# Designing a minibinder for a ChsH2 OB-fold protein

The target is a bacterial ChsH2 C-terminal OB-fold domain-containing protein.

Target sequence: MPDSARPGLGAGILIFIHQGDLAMAKQVPLEEGYLVIPEGEGERPRLLGSYSPEAKKYFFPRRMQCPITETPVEDVELSSEGVLYSWTWVLMPFMGAAKMGDGKAHGVGQIDLPEGVRIQAVISGQMGDWEIGMPMGLVALPVKKKGDTELCTFGFEPIRKGE

Starting minibinder: MKSSLEIVKKNWDEYIDKLEQYGAPKPKSPEELLKLLKEYKKYLKHAKSEEAAFEFALNLAIRVYRENQ

Predicted structure:
């Protein structure tokens, strides 16, 4: 049961890895069934969702059946890039928040993926860094370390123009 | 301009479905749900609309519920 995987956890831990540890810590999803983290450098993780052929709609996280039609769904991987629909600044700490924002608060966004799925997640940056409609890319967010392995949730970061 | 209660009533099925998806307690009425959403909206410094704020607040309420289990 994926209780500890929260679609609100953010991004930005890449700086942490770069600043003080081995260049290439192994990263794996905190919980199975939510996130795929590619082994190649520079590739974004992907969220795992469902597609309902009857409703012609995508969902995240995965469903056993379409919640609208109660018909079968297909397992799919969702796009790693979307657009910022809205954002807020949350005045409440949570797992990983000390490495994001000012240690007490953090940004959270609603990101529209091309599949029509809206994902709510922690977003990297501070108030003043975000503009509605800007491109956002999915990132793995380390929240726990187990030996040489980082257990990760997900977040979004602004995508720099020009790829 | 819609009232806060009208926003909750409009989105009732979606909000309840999300609460059920995570096993969170279901409010018995739109008025009870609005009270919950207003409680969590206090932790938000910005939102582009009240409807967006309620979406953030609902997800925050779910996160807090799950952290306390």
């Amino acid at each position: 049961m994926p209780d500890s995987a929260r679609p609100g956890l953010g991004a930005g831990i890449l700086i942490f890895i770069h600043q003080g540890d081995l260049a290439m810590a192994k990263q794996v999803p905190l919980e199975e069934g939510y996130l795929v983290i590619p082994e190649g450098e520079g590739e974004r993780p992907r969220l795992l969702g469902s597609y309902s052929p009857e409703a012609k709609k995508y969902f995240f996280p995965r469903r056993m059946q379409c919640p609208i039609t109660e018909t079968p769904v297909e397992d799919v991987e969702l796009s790693s890039e979307g657009v910022l629909y809205s954002w807020t600044w949350v005045l409440m700490p949570f797992m990983g928040a000390a490495k994001m924002g000012d240690g007490k608060a953090h940004g959270v966004g609603q990101i529209d993926l091309p599949e029509g799925v809206r994902i709510q997640a922690v977003i990297s940056g501070q108030m003043g860094d975000w503009e509605i409609g800007m491109p956002m890319g999915l990132v793995a967010l380390p929240v726990k370390k187990k030996g040489d392995t980082e257990l990760c949730t997900f977040g979004f970061e602004p995508i720099r123009k020009g790829e | 301009m819609k009232s806060s209660l009208e926003i909750v009533k409009k989105n009732w099925d979606e909000y309840i479905d999300k609460l059920e998806q995570y096993g969170a307690p279901k409010p018995k009425s739109p008025e009870e749900l609005l009270k919950l959403l207003k409680e969590y909206k206090k932790y938000l410094k910005h939102a582009k609309s009240e409807e967006a704020a309620f979406e953030f607040a609902l997800n925050l309420a779910i996160r807090v519920y799950r952290e306390n289990q």

All structures and binding effects here come from computation, and none has been measured.

## The binder's loop and the target's W87–W89 strand

When K45P is modeled, the complex is strongly destabilized. The binder's K45, in the loop between helices 2 and 3, lies against the target's W89 and forms a backbone-to-backbone hydrogen bond with it. Proline has no amide hydrogen to donate and only grazes the strand. The lost bond, along with one from the binder's K48 to the target's Y85, may contribute to the drop.

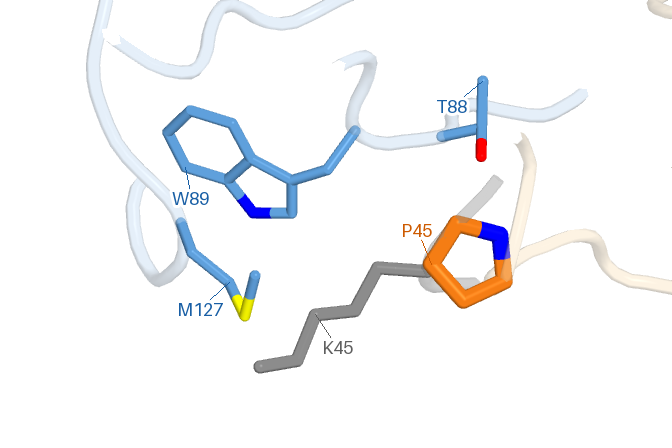
K45P beside the target's T88, W89 and M127, with the old side chain gray, the new one orange and target residues blue. Dashes in these pictures mark polar contacts in a single prediction; some don't hold up in repeat predictions, and the text doesn't count them.

For the L44E variant, predicted binding strength shrinks sharply. The binder's L44 only brushes the target's T88, W89 and V90, yet with glutamate there the pose shifts and the backbone bonds to the target's W89 and L91 disappear. A charge may be poorly tolerated beside this largely nonpolar patch.

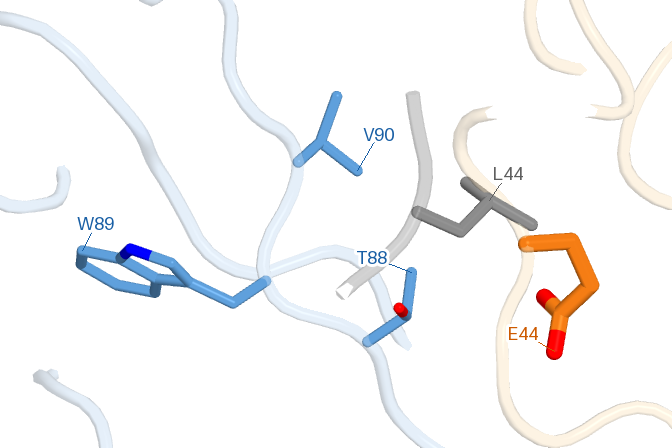
L44E with the target's T88, W89 and V90.

As a variant of the starting design, H46Y is a stronger predicted binder, and it becomes the best design so far. Like histidine, tyrosine rests on the target's W87 and keeps a backbone hydrogen bond to T88. Its larger ring may cover the tryptophan better, though the contacts don't establish that. The binder's E55 also gains a hydrogen bond to the target's Q110.

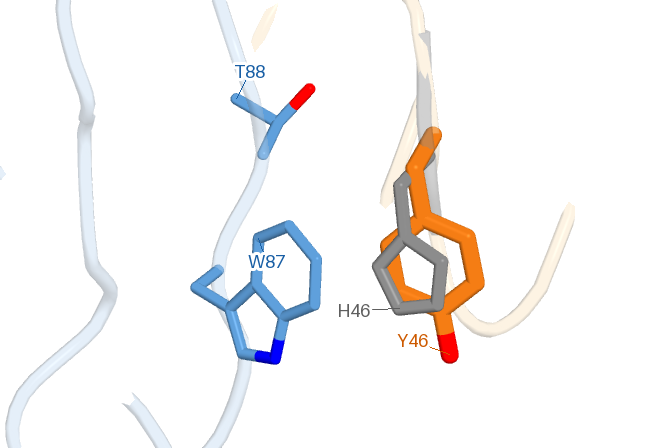
H46Y with the target's W87 and T88.

With A47F in place, the binder is predicted to fall far short of the best design so far. The small loop alanine has only glancing contact with the target's W87. The variant yields no reliable binding arrangement, so a lack of room for the ring is only a guess.

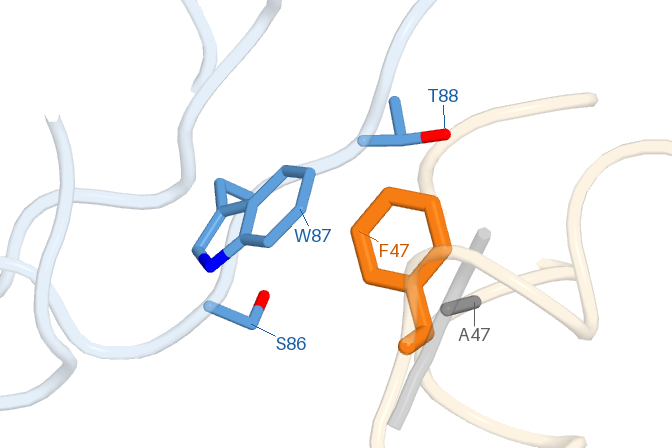
A47F laid onto the earlier design's pose, with the target's S86, W87 and T88.

Modeling L44V destabilizes the complex. Valine sits more firmly on the target's T88 than leucine does, but the binder's K45 loses the target's M127, and its E55 loses the bond to Q110. New backbone bonds to the target's T88 and Q110 apparently don't compensate. Being nonpolar seems insufficient here, so shape probably matters too.

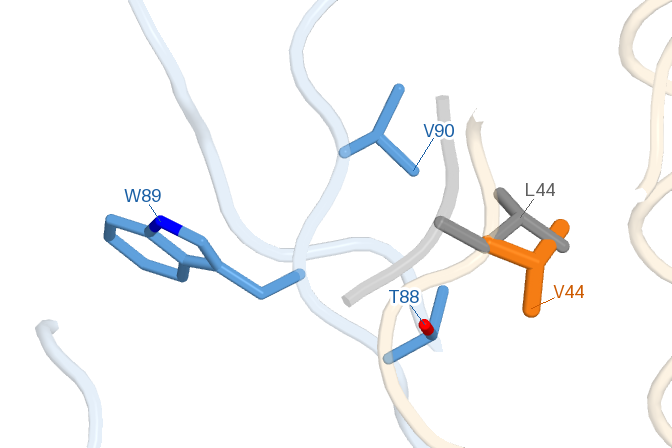
L44V with the target's T88, W89 and V90.

For K45E, computed binding strength drops steeply. Glutamate keeps the backbone bond and packing with the target's W89 but loses the contact with M127, and the binder's Y22 leaves the target's P61. Taken with the proline result, this suggests that lysine's side chain matters in itself, perhaps through its reach or positive charge.

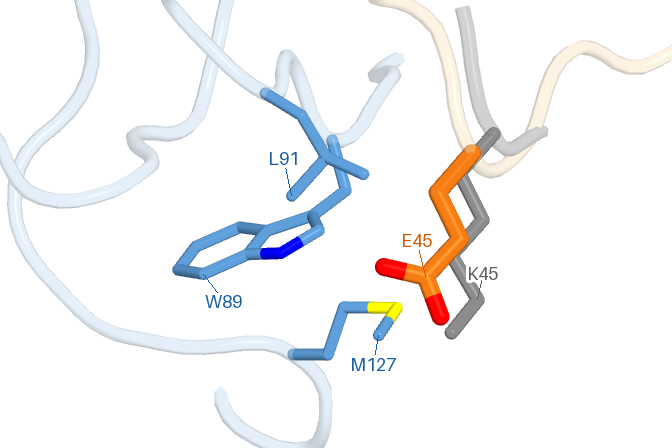
K45E with the target's W89, L91 and M127.

## Helix 3, the loop and the target's sheet

The F56V variant is a much weaker predicted binder than the best design so far. From helix 3, the binder's F56 spreads across the target's S86–T88, V108–Q110 and Q120. Valine reaches only T88, V108 and Q120, probably leaving uncovered much of the surface that a broad ring shields from water.

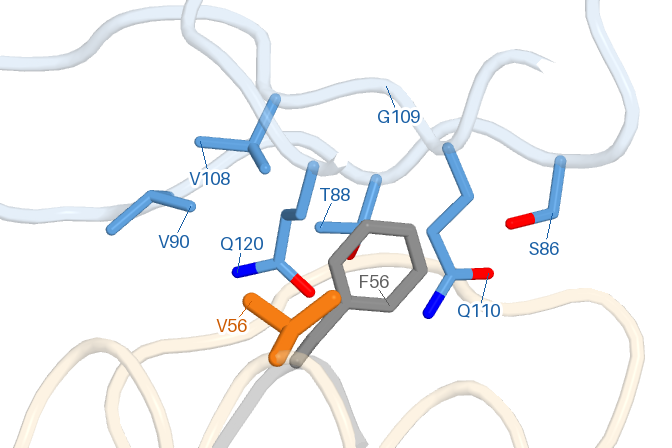
F56V with the target's S86, T88, V108, Q110 and Q120.

With A47S, the binder underperforms the best design so far in the prediction. Serine skims the target's W87 just as alanine does, while the binder's E55 and L60 lose their contacts with the target's Q110 and V90. The local contacts don't explain this, but alanine fares better than either larger replacement.

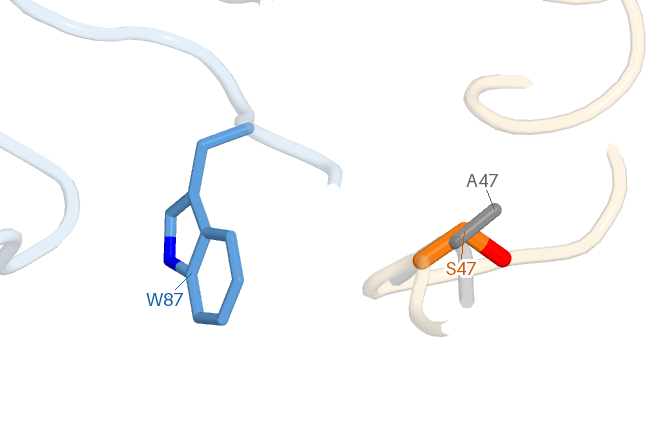
A47S with the target's W87.

When N59Y is modeled, the complex is stabilized, and this candidate joins H46Y in the best design so far. On helix 3, asparagine touches the target's Q120, whereas tyrosine also covers V108 and A121. Burying those nonpolar groups under a ring plausibly supplies the gain. The binder's Y40 also picks up the target's M92, and its A52 backbone bonds to Q110.

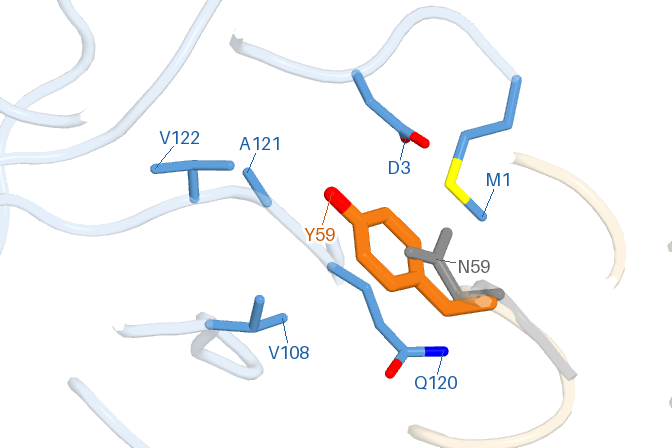
N59Y with the target's V108, Q120, A121 and V122.

For the F56R variant, expected binding strength falls a long way. Arginine forms hydrogen bonds to the target's S86, T88 and Q120, but gives up the ring's packing on W87, G109 and Q110. The binder's K48 also lets go of the target's Y85 and S86. As with valine, the site seems to need broad nonpolar coverage, which polar bonds don't replace.

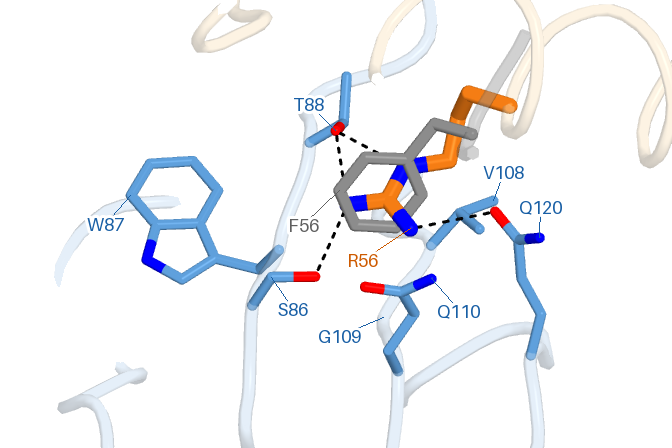
F56R with the target's S86–T88, V108–Q110 and Q120.

The K48R variant is predicted to bind about as well as the best design so far, and lysine stays. Both long, positive side chains reach from the loop to bond with the backbone of the target's Y85 and lie along Y85 and S86. Arginine also touches the target's I132, to no evident benefit.

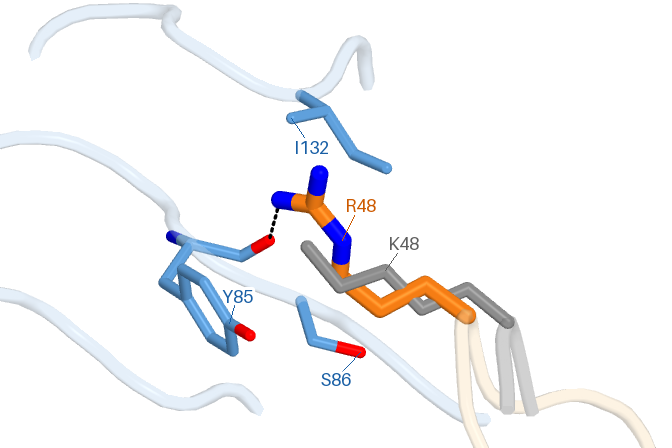
K48R with the target's Y85, S86 and I132.

## Helix 1 and the target's P61 loop

With Y22H in place, the binder roughly matches the best design so far in the model, and the change is not kept. The binder's Y22 rests on the target's Y34 and P61, while histidine touches the target's M1 instead. This helix 1 position appears tolerant of a different ring and different partners.

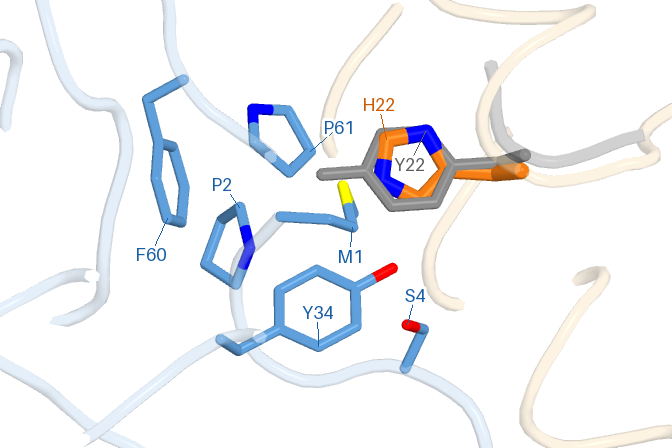
Y22H with the target's M1, Y34 and P61.

Modeling Q21K leaves the complex less stable. Lysine keeps glutamine's contact with the target's P61 but brings a positive charge close to the target's R63. Repulsion is the likely cost, even though the binder's L60 and V64 gain contact with the target's F94.

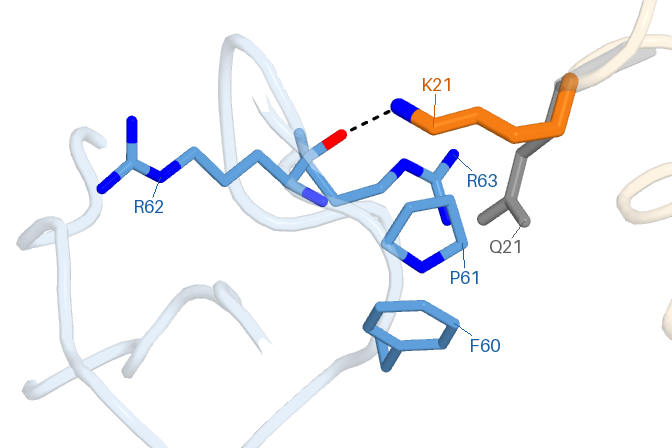
Q21K with the target's F60, P61, R62 and R63.

## Around the central patch

For E55D, predicted binding strength grows, and the change is carried forward with H46Y and N59Y. By now the binder's E55, on helix 3, holds only a backbone bond to the target's Q120. Aspartate keeps it and adds a hydrogen bond to the target's Q110, which loses its bond to the binder's A52. The shorter side chain may place the same charge more precisely.

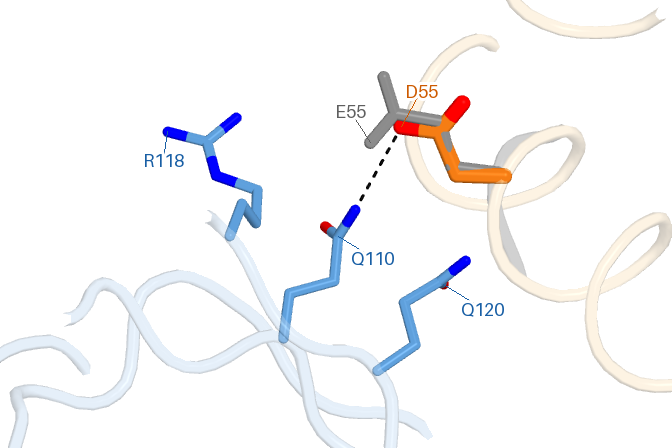
E55D with the target's Q110, R118 and Q120.

As a variant of the best design so far, R66Q is a weaker predicted binder. Near the end of helix 3, the binder's R66 forms a salt bridge with the target's E31. Neutral glutamine finds no lasting partner, suggesting that the charge pair contributes to the interface.

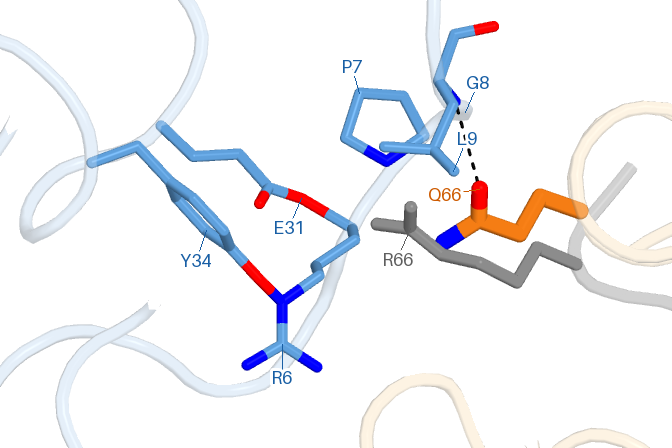
R66Q with the target's E31 and Y34.

With L44W, the binder is predicted to trail the best design so far by a wide margin. Leucine now rests on the target's T88, as does tryptophan. However, the binder's Y40 and V64 lose the target's M92, and its D55 loses the bond to Q110. The bulky ring may disturb the surrounding fit, consistent with leucine's size and shape suiting this spot.

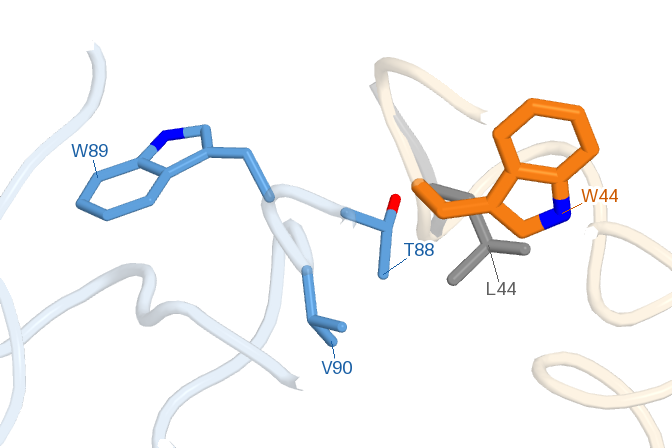
L44W with the target's T88, W89 and V90.

## What this target wants from a binder

The best design overall carries H46Y, N59Y and E55D, and its predicted binding is far better than the starting design's, with a confidently modeled interface.

Final sequence: MKSSLEIVKKNWDEYIDKLEQYGAPKPKSPEELLKLLKEYKKYLKYAKSEEAAFDFALYLAIRVYRENQ

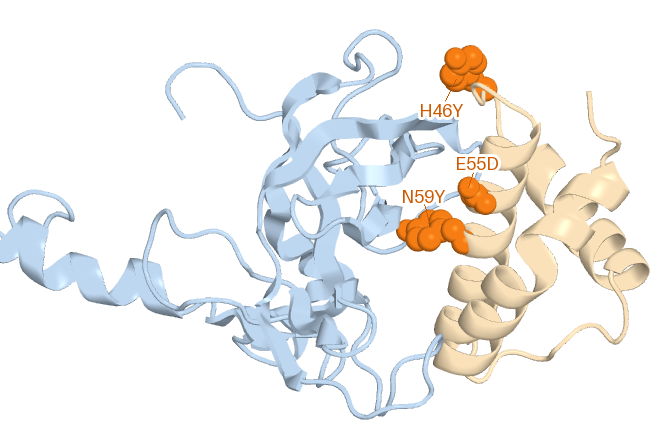
The whole final complex, with the target pale blue, the binder pale orange and side chains that differ from the start as orange spheres.

The predictions favor a binder loop that follows the target's Y85–L91 stretch, with backbone bonds from binder positions 43, 45 and 46. Within that loop they prefer leucine at 44, lysine at 45, tyrosine at 46 against the target's W87, and a small alanine at 47. Either lysine or arginine serves at 48.

On helix 3, they favor aromatic coverage of the target's sheet, with phenylalanine at 56 and tyrosine at 59. Around those rings, they prefer aspartate at 55 for the target's Q110 and arginine at 66 for its E31. On helix 1, position 22 accepts tyrosine or histidine.

The modeled results argue against proline or glutamate at binder position 45, a small or charged residue at 56, and added bulk at 47. They also disfavor charge or a change of size at 44, and a positive charge at 21 beside the target's R63.